# A nanobody against a helical face of a STAS/SEC14 domain

This site on the STAS/SEC14 domain-containing protein of *Marivirga lumbricoides* posed a problem of mixed chemistry. Its helices exposed methionines and aromatic rings among acidic and basic side chains, so a binder had to cover nonpolar surface while accommodating nearby charges.

Target: MSNKPIIDLKDDYMVVTGTGVRRNFMDIIDGTVKIYNAAKELNISRVIGDYRKVRYEVAMSEAFNLVRYYEMKLPDFYNISMASVSNPKDLEIAKFWEELCNKRGFNAAVFTDYNSAEKWILNQPVKKIT

Starting nanobody: QVQLVESGGGLVQAGGSLRLSCAASGLIDSLFAMGWFRQAPGKEREFVAAIAMFDYTNYADSVKGRFTISRDNSKNTQYLQMNSLKPEDTAVYYCAASDLGGVLDPDDYDYWGQGTQVTVSS

Predicted structure:
Amino acid sequence: MSNKPIIDLKDDYMVVTGTGVRRNFMDIIDGTVKIYNAAKELNISRVIGDYRKVRYEVAMSEAFNLVRYYEMKLPDFYNISMASVSNPKDLEIAKFWEELCNKRGFNAAVFTDYNSAEKWILNQPVKKIT
Amino acid sequence: QVQLVESGGGLVQAGGSLRLSCAASGLIDSLFAMGWFRQAPGKEREFVAAIAMFDYTNYADSVKGRFTISRDNSKNTQYLQMNSLKPEDTAVYYCAASDLGGVLDPDDYDYWGQGTQVTVSS
Repeated sequence: MSNKPIIDLKDDYMVVTGTGVRRNFMDIIDGTVKIYNAAKELNISRVIGDYRKVRYEVAMSEAFNLVRYYEMKLPDFYNISMASVSNPKDLEIAKFWEELCNKRGFNAAVFTDYNSAEKWILNQPVKKIT
Repeated sequence: QVQLVESGGGLVQAGGSLRLSCAASGLIDSLFAMGWFRQAPGKEREFVAAIAMFDYTNYADSVKGRFTISRDNSKNTQYLQMNSLKPEDTAVYYCAASDLGGVLDPDDYDYWGQGTQVTVSS
């Protein structure tokens, strides 16, 4: 219930608003799958995650496992641009996630303010989610 | 198509132990998670335990410290070791598997076994 994302559809990008605390990998996966499925259903290739009210109480290795999970189970993420607006207290793990994503071929960027994330997402390609 | 077969249920005295097995077969290369749910008479089905990718585990509060989930990936089989059993653990236990993700919500599980009865007598 408290981990359920609010999804707001703009013209041709999607804004996800999260709240609450992620205490383990499974907490993160529950939200990730909902975002992935919504993007596919709506054929949206540009996503902003507004996580300013989210806290991550997980180890840095969870970012590594999350990106491996994208590769193994969520291949349409290769066609989705992901902007994350991070809680400043979780910026270190967020930037690690960003680095791992880009190394593995996912298009991701981390921000601390929404307007910067929106500017970035609007400059990303619109792709068909196959 | 994935098929799940539970085994190991039965009757046991309070304080005793049982080990449930769930074997997965069919045309699936890998699953995100395998888990157990239970349903007692007159109650809704409830989450018991799950094991997910990278060996992450999750347990319902009511079974933490008493139940242990594990799996053997070479056999696509998971196990639920149930120790210190109580009469309130009496239920039909269902094995379930999730392809993409989600663990706690039964609606996120794509495949279900037929169930195995566990009865704990006092």

All structures and binding effects described here, however plausible, were computed rather than measured. Residues are numbered sequentially along each chain, not by an antibody scheme. Each candidate was compared with its parent, the best design at that point.

## CDR2 and the middle of CDR3

Applied to the starting nanobody, p.Phe54Ile with p.Gly102Thr was predicted to disfavor binding strongly. Binder Phe54 had nestled among target Phe25, Asn65, Arg68 and Met72, while binder Gly102 had grazed target Ile29 and Asp30. No reliable complex emerged. Isoleucine may have filled the ring's space poorly, or threonine may have crowded the loop.

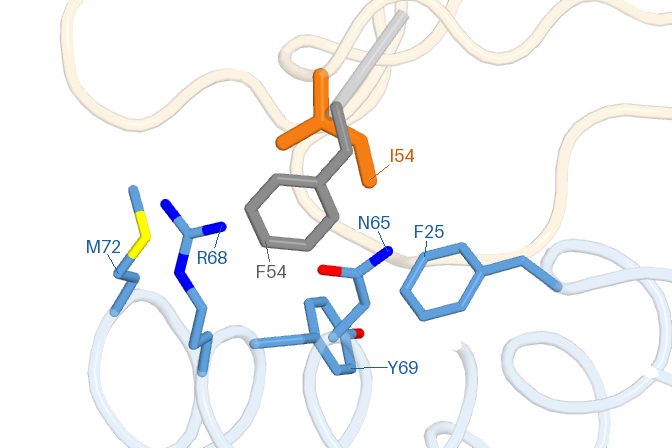
The mutation p.Phe54Ile is laid onto the parent's pose, with the old side chain gray, the new orange, and target Phe25, Asn65, Arg68, Tyr69 and Met72 blue. These views use one predicted model apiece and draw its polar contacts as dashes; a bond that most other predictions lack is treated as absent in the text.

The candidate carrying p.Thr57Trp and p.Val103Lys was modelled as a probably better binder and became the parent. Binder Lys103 kept valine's contact with target Met26, lay against target Asp30 and formed a salt bridge with target Asp27. Binder Trp57 found no consistent partner, so lysine's fit to this acidic patch seemed the likelier cause, though neither mutation was tested alone.

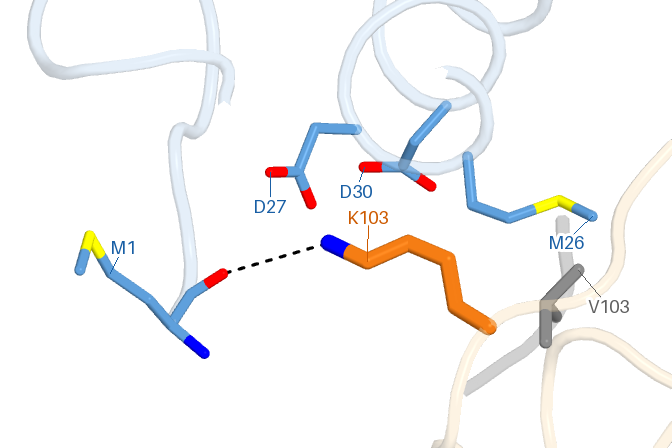
The mutation p.Val103Lys is shown beside target Met26, Asp27 and Asp30.

For p.Ser30Lys, p.Phe54Met and p.Leu100Phe, the model expected binding to fall sharply. Binder Ser30 and Leu100 had both touched target Lys73, but this candidate could not be placed with confidence. Trading the rigid ring at binder position 54 for flexible methionine was one possible cause.

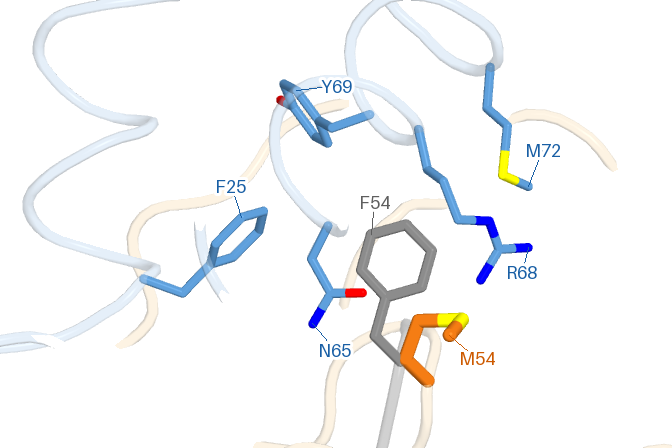
The mutation p.Phe54Met is overlaid on the parent's pose among target Phe25, Asn65, Arg68, Tyr69 and Met72.

## Around target Asp30 and Lys34

After p.Lys103Val, p.Leu104Phe and p.Asp108Leu, the binder showed a large predicted gain in affinity, and all three were carried forward. The pose shifted. Binder Phe104 covered target Met26 and Asp30, where leucine had made no lasting contact, and the backbone of binder residues 103 to 105 hydrogen-bonded to that aspartate. Binder Leu108 rested against target Asp30 and Lys34, replacing a carboxylate that had sat near a like charge. Less repulsion and better packing together probably outweighed the lost salt bridge to target Asp27.

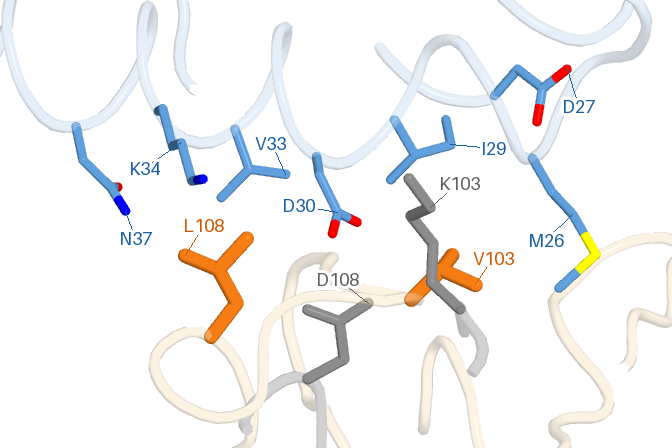
The mutations p.Lys103Val and p.Asp108Leu are shown with target Met26, Asp27, Ile29, Asp30 and Lys34.

With p.Phe54Leu, p.Val103Trp and p.Asp105Val, the nanobody was expected to bind far less avidly. No credible arrangement was found. The mutations removed the ring at binder position 54, added bulk where valine had fitted against target Met26 and Ile29, and deleted a charge paired with target Lys34. Any of these could have been responsible.

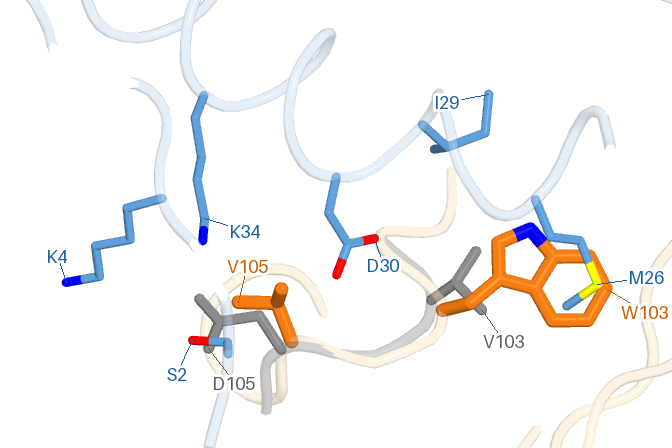
The mutations p.Val103Trp and p.Asp105Val are laid onto the parent's pose near target Met26, Ile29, Asp30 and Lys34.

## Target Lys73 and the Phe25 patch

Applied to the parent, p.Ser30Arg with p.Gly102Ala was computed to be roughly binding-neutral, and neither was kept. Binder residue 30 retained its hydrogen bond to target Lys73 despite the added like charge, presumably because that bond used the backbone. Binder Ala102, like glycine, only brushed the target.

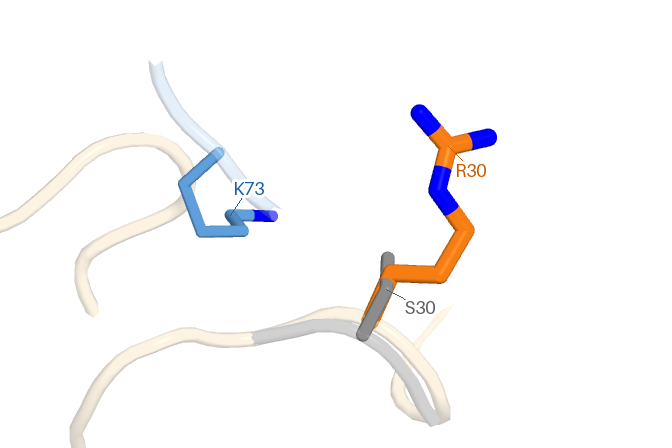
The mutation p.Ser30Arg is shown next to target Lys73.

The combination of p.Ser30Met, p.Phe54Lys and p.Leu108Arg was modelled as a probably much worse binder. Its placement was too uncertain to interpret. Judging from the parent, the new positive charges would have approached target Arg68 and Lys34, exchanging nonpolar packing for possible repulsion.

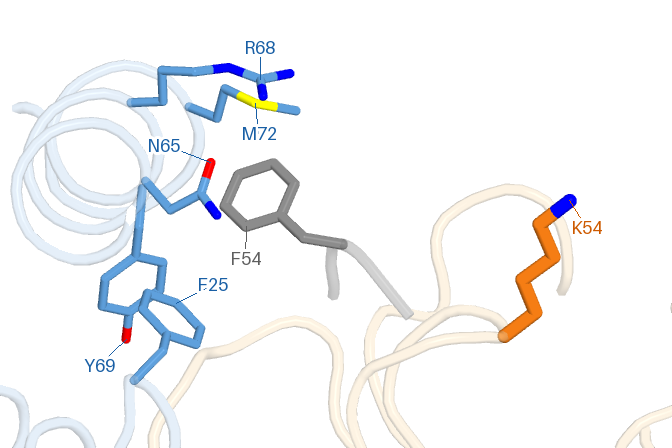
The mutation p.Phe54Lys is overlaid on the parent's pose among target Phe25, Asn65, Arg68, Tyr69 and Met72.

For p.Phe32Met and p.Phe54Ala, the model expected binding to drop steeply. Binder Phe32 had lain against target Phe25, Ile29 and Tyr69, sharing the first with binder Phe54. Removing both rings probably hollowed out this aromatic cluster, and no dependable complex resulted.

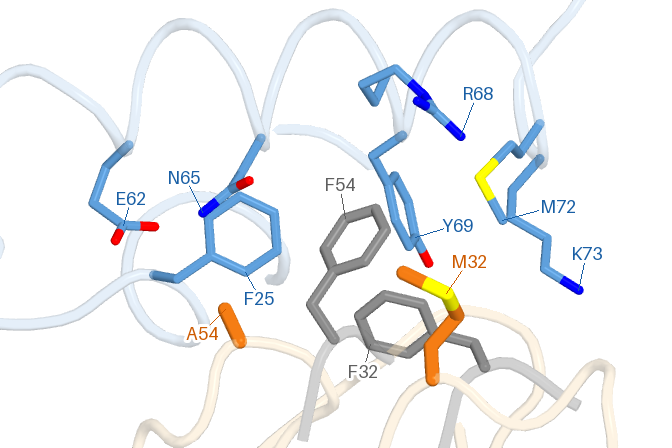
The mutations p.Phe54Ala and p.Phe32Met are shown with target Phe25, Asn65, Arg68, Tyr69 and Met72.

## CDR3 along the target helices

After p.Gly101Asn and p.Val103Ala, the binder showed a large predicted loss in affinity. Binder Asn101 gained packing against target Ile29, but binder Ala103 merely skimmed target Met26, and the backbone bonds from binder residues 103 and 104 to target Asp30 disappeared. Valine's branched side chain may have helped seat the loop.

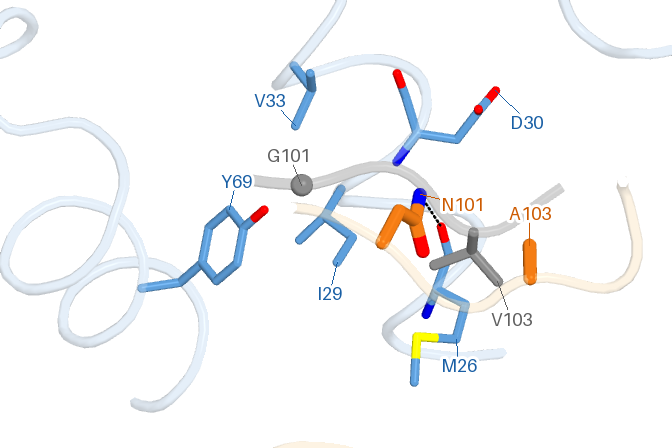
The mutations p.Gly101Asn and p.Val103Ala are shown with target Met26, Ile29, Asp30, Val33 and Tyr69.

With p.Ser30Asp and p.Phe104Asp, the nanobody was predicted to hold the target much less tightly. Binder residue 30 kept its backbone bond. Binder Asp104, however, lost the ring's packing and the backbone bond to target Asp30, and set a like charge beside that residue, making it the likelier culprit.

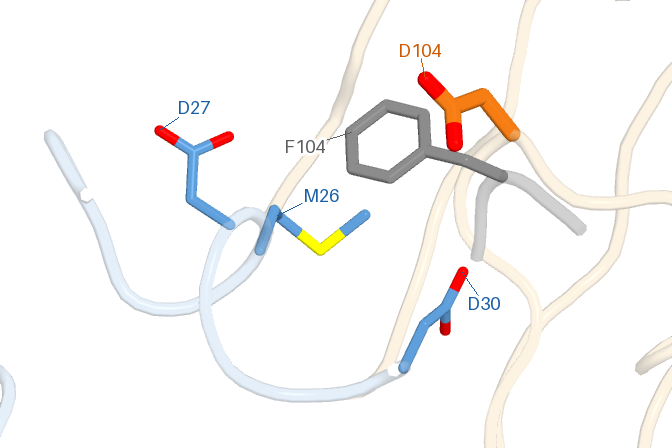
The mutation p.Phe104Asp is shown beside target Met26, Asp27 and Asp30.

Applied to the parent, p.Trp57Thr with p.Leu100Tyr was predicted to favor binding, and this candidate became the parent. Binder Tyr100 preserved leucine's contacts with target Tyr69 and Lys73, reached target Tyr36 and Leu74, and hydrogen-bonded to target Asn37. A longer aromatic side chain with a polar tip apparently suited that spot, although a few contacts elsewhere lapsed. Binder residue 57 remained peripheral, but its contribution was not isolated.

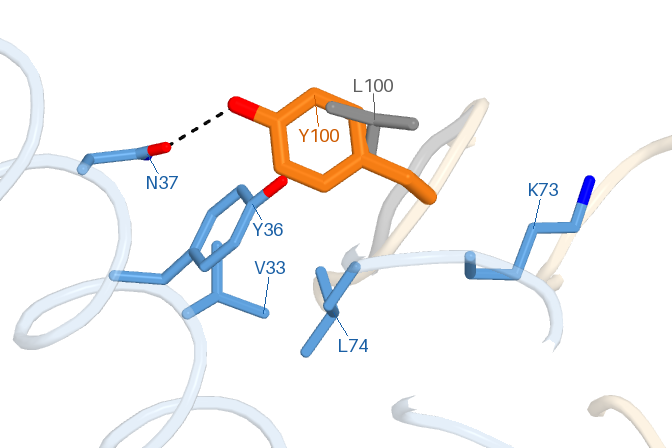
The mutation p.Leu100Tyr is shown among target Val33, Tyr36, Asn37, Lys73 and Leu74.

The candidate with p.Gly101Leu and p.Leu108Asn was computed to be a probably far weaker binder, with no trustworthy pose. Binder Gly101 had sat near target Ile29, Val33 and Tyr69, perhaps leaving little room for leucine. Asparagine also offered less nonpolar surface to target Asp30 and Lys34.

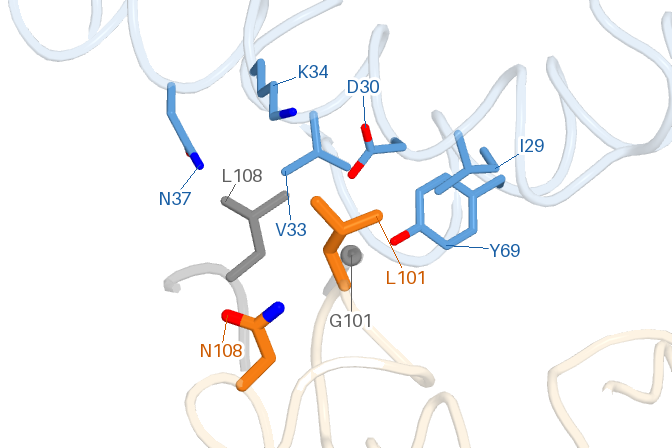
The mutations p.Gly101Leu and p.Leu108Asn are laid onto the parent's pose near target Ile29, Asp30, Val33, Lys34 and Tyr69.

For p.Gly101Arg and p.Leu108Asp, the model expected binding to fall a long way. Binder Asp108 paired with target Lys34 but again faced target Asp30, while binder Arg101 made only glancing contacts. Binder Phe32 and Phe54 both lost their packing against target Phe25, suggesting that the disturbance spread beyond CDR3.

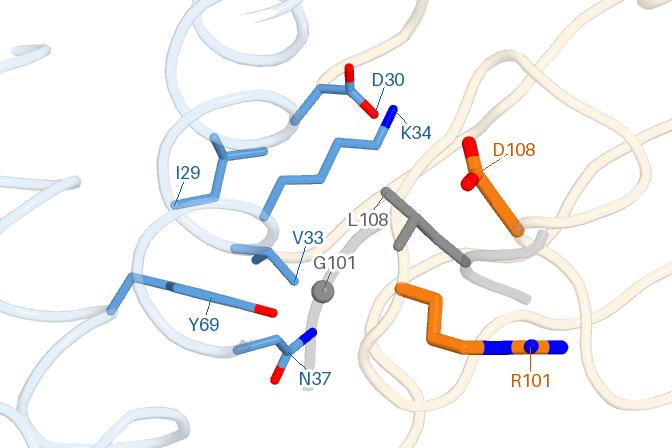
The mutations p.Leu108Asp and p.Gly101Arg are shown with target Asp30, Val33, Lys34 and Asn37.

## CDR2 beside target Met26 and Asn65

After p.Leu31Ile and p.Asn58Leu, modelled affinity lay far below the parent's. Binder residue 31 still grazed target Lys73, binder residue 58 still met target Met26, and some contacts were even gained elsewhere. The contacts did not explain this result.

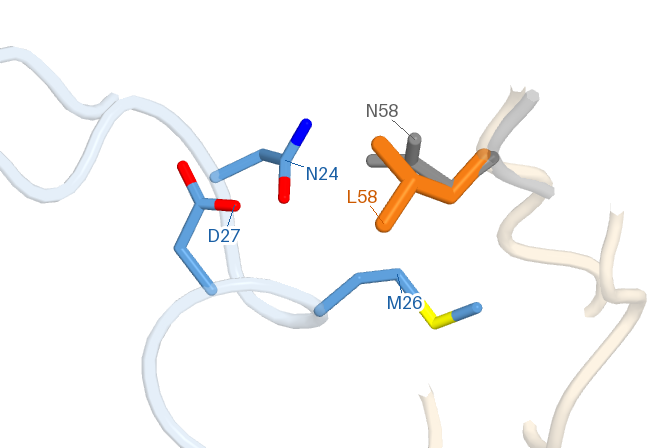
The mutation p.Asn58Leu is shown beside target Asn24, Met26 and Asp27.

With p.Tyr56Arg and p.Leu108Tyr, the nanobody was expected to bind much less avidly. Binder Tyr56 had spanned target Phe25, Met26, Glu62 and Asn65, hydrogen-bonding to the last. Arginine may have replaced that ring poorly, or tyrosine may have been too bulky at binder position 108. Without a convincing complex, the cause stayed open.

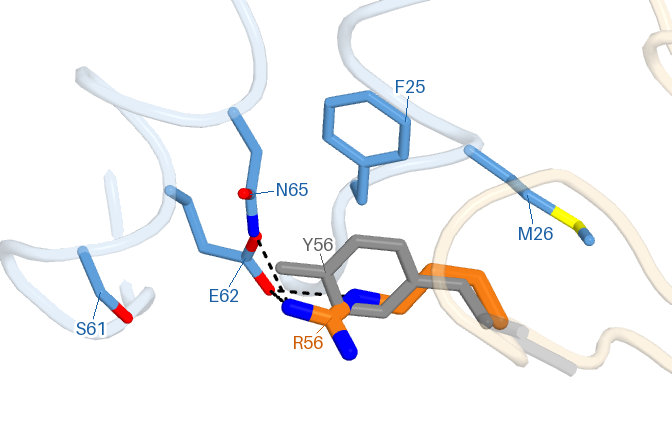
The mutation p.Tyr56Arg is overlaid on the parent's pose near target Phe25, Met26, Glu62 and Asn65.

## The whole interface

The best design was the candidate made by p.Trp57Thr and p.Leu100Tyr. It was predicted to bind far better than the starting nanobody, from which it differed by p.Leu100Tyr, p.Leu104Phe and p.Asp108Leu.

Final nanobody: QVQLVESGGGLVQAGGSLRLSCAASGLIDSLFAMGWFRQAPGKEREFVAAIAMFDYTNYADSVKGRFTISRDNSKNTQYLQMNSLKPEDTAVYYCAASDYGGVFDPDLYDYWGQGTQVTVSS

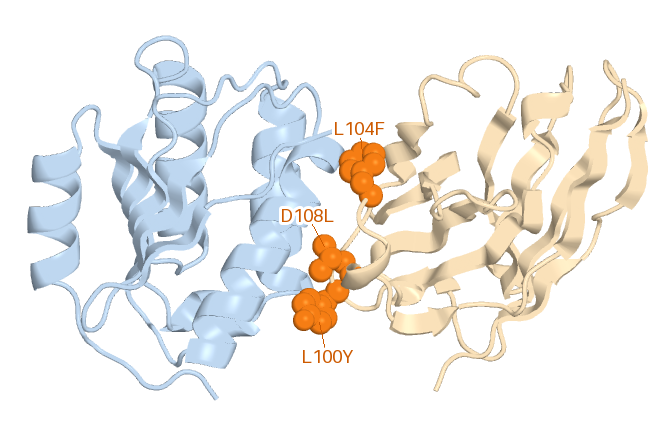
The final complex shows the target in pale blue and the binder in pale orange, with side chains that differ from the start as orange spheres.

The predictions favored aromatic rings at binder positions 32, 54 and 56 around target Phe25. Every candidate lacking binder Phe54 fared far worse, although each carried other mutations too. In CDR3, they favored Tyr100 reaching target Tyr36 and Asn37, glycine at 101, Val103 and Phe104 over target Met26, Asp105 paired with target Lys34, and nonpolar Leu108. Target Asp30 appeared best met by backbone hydrogen bonds and uncharged packing.

Binder positions 30 and 102 tolerated arginine and alanine, respectively. The predictions argued against acidic residues at binder positions 104 and 108, larger side chains at 101, and stripping rings from the aromatic cluster, with each of these lessons inferred from mutations made in combination.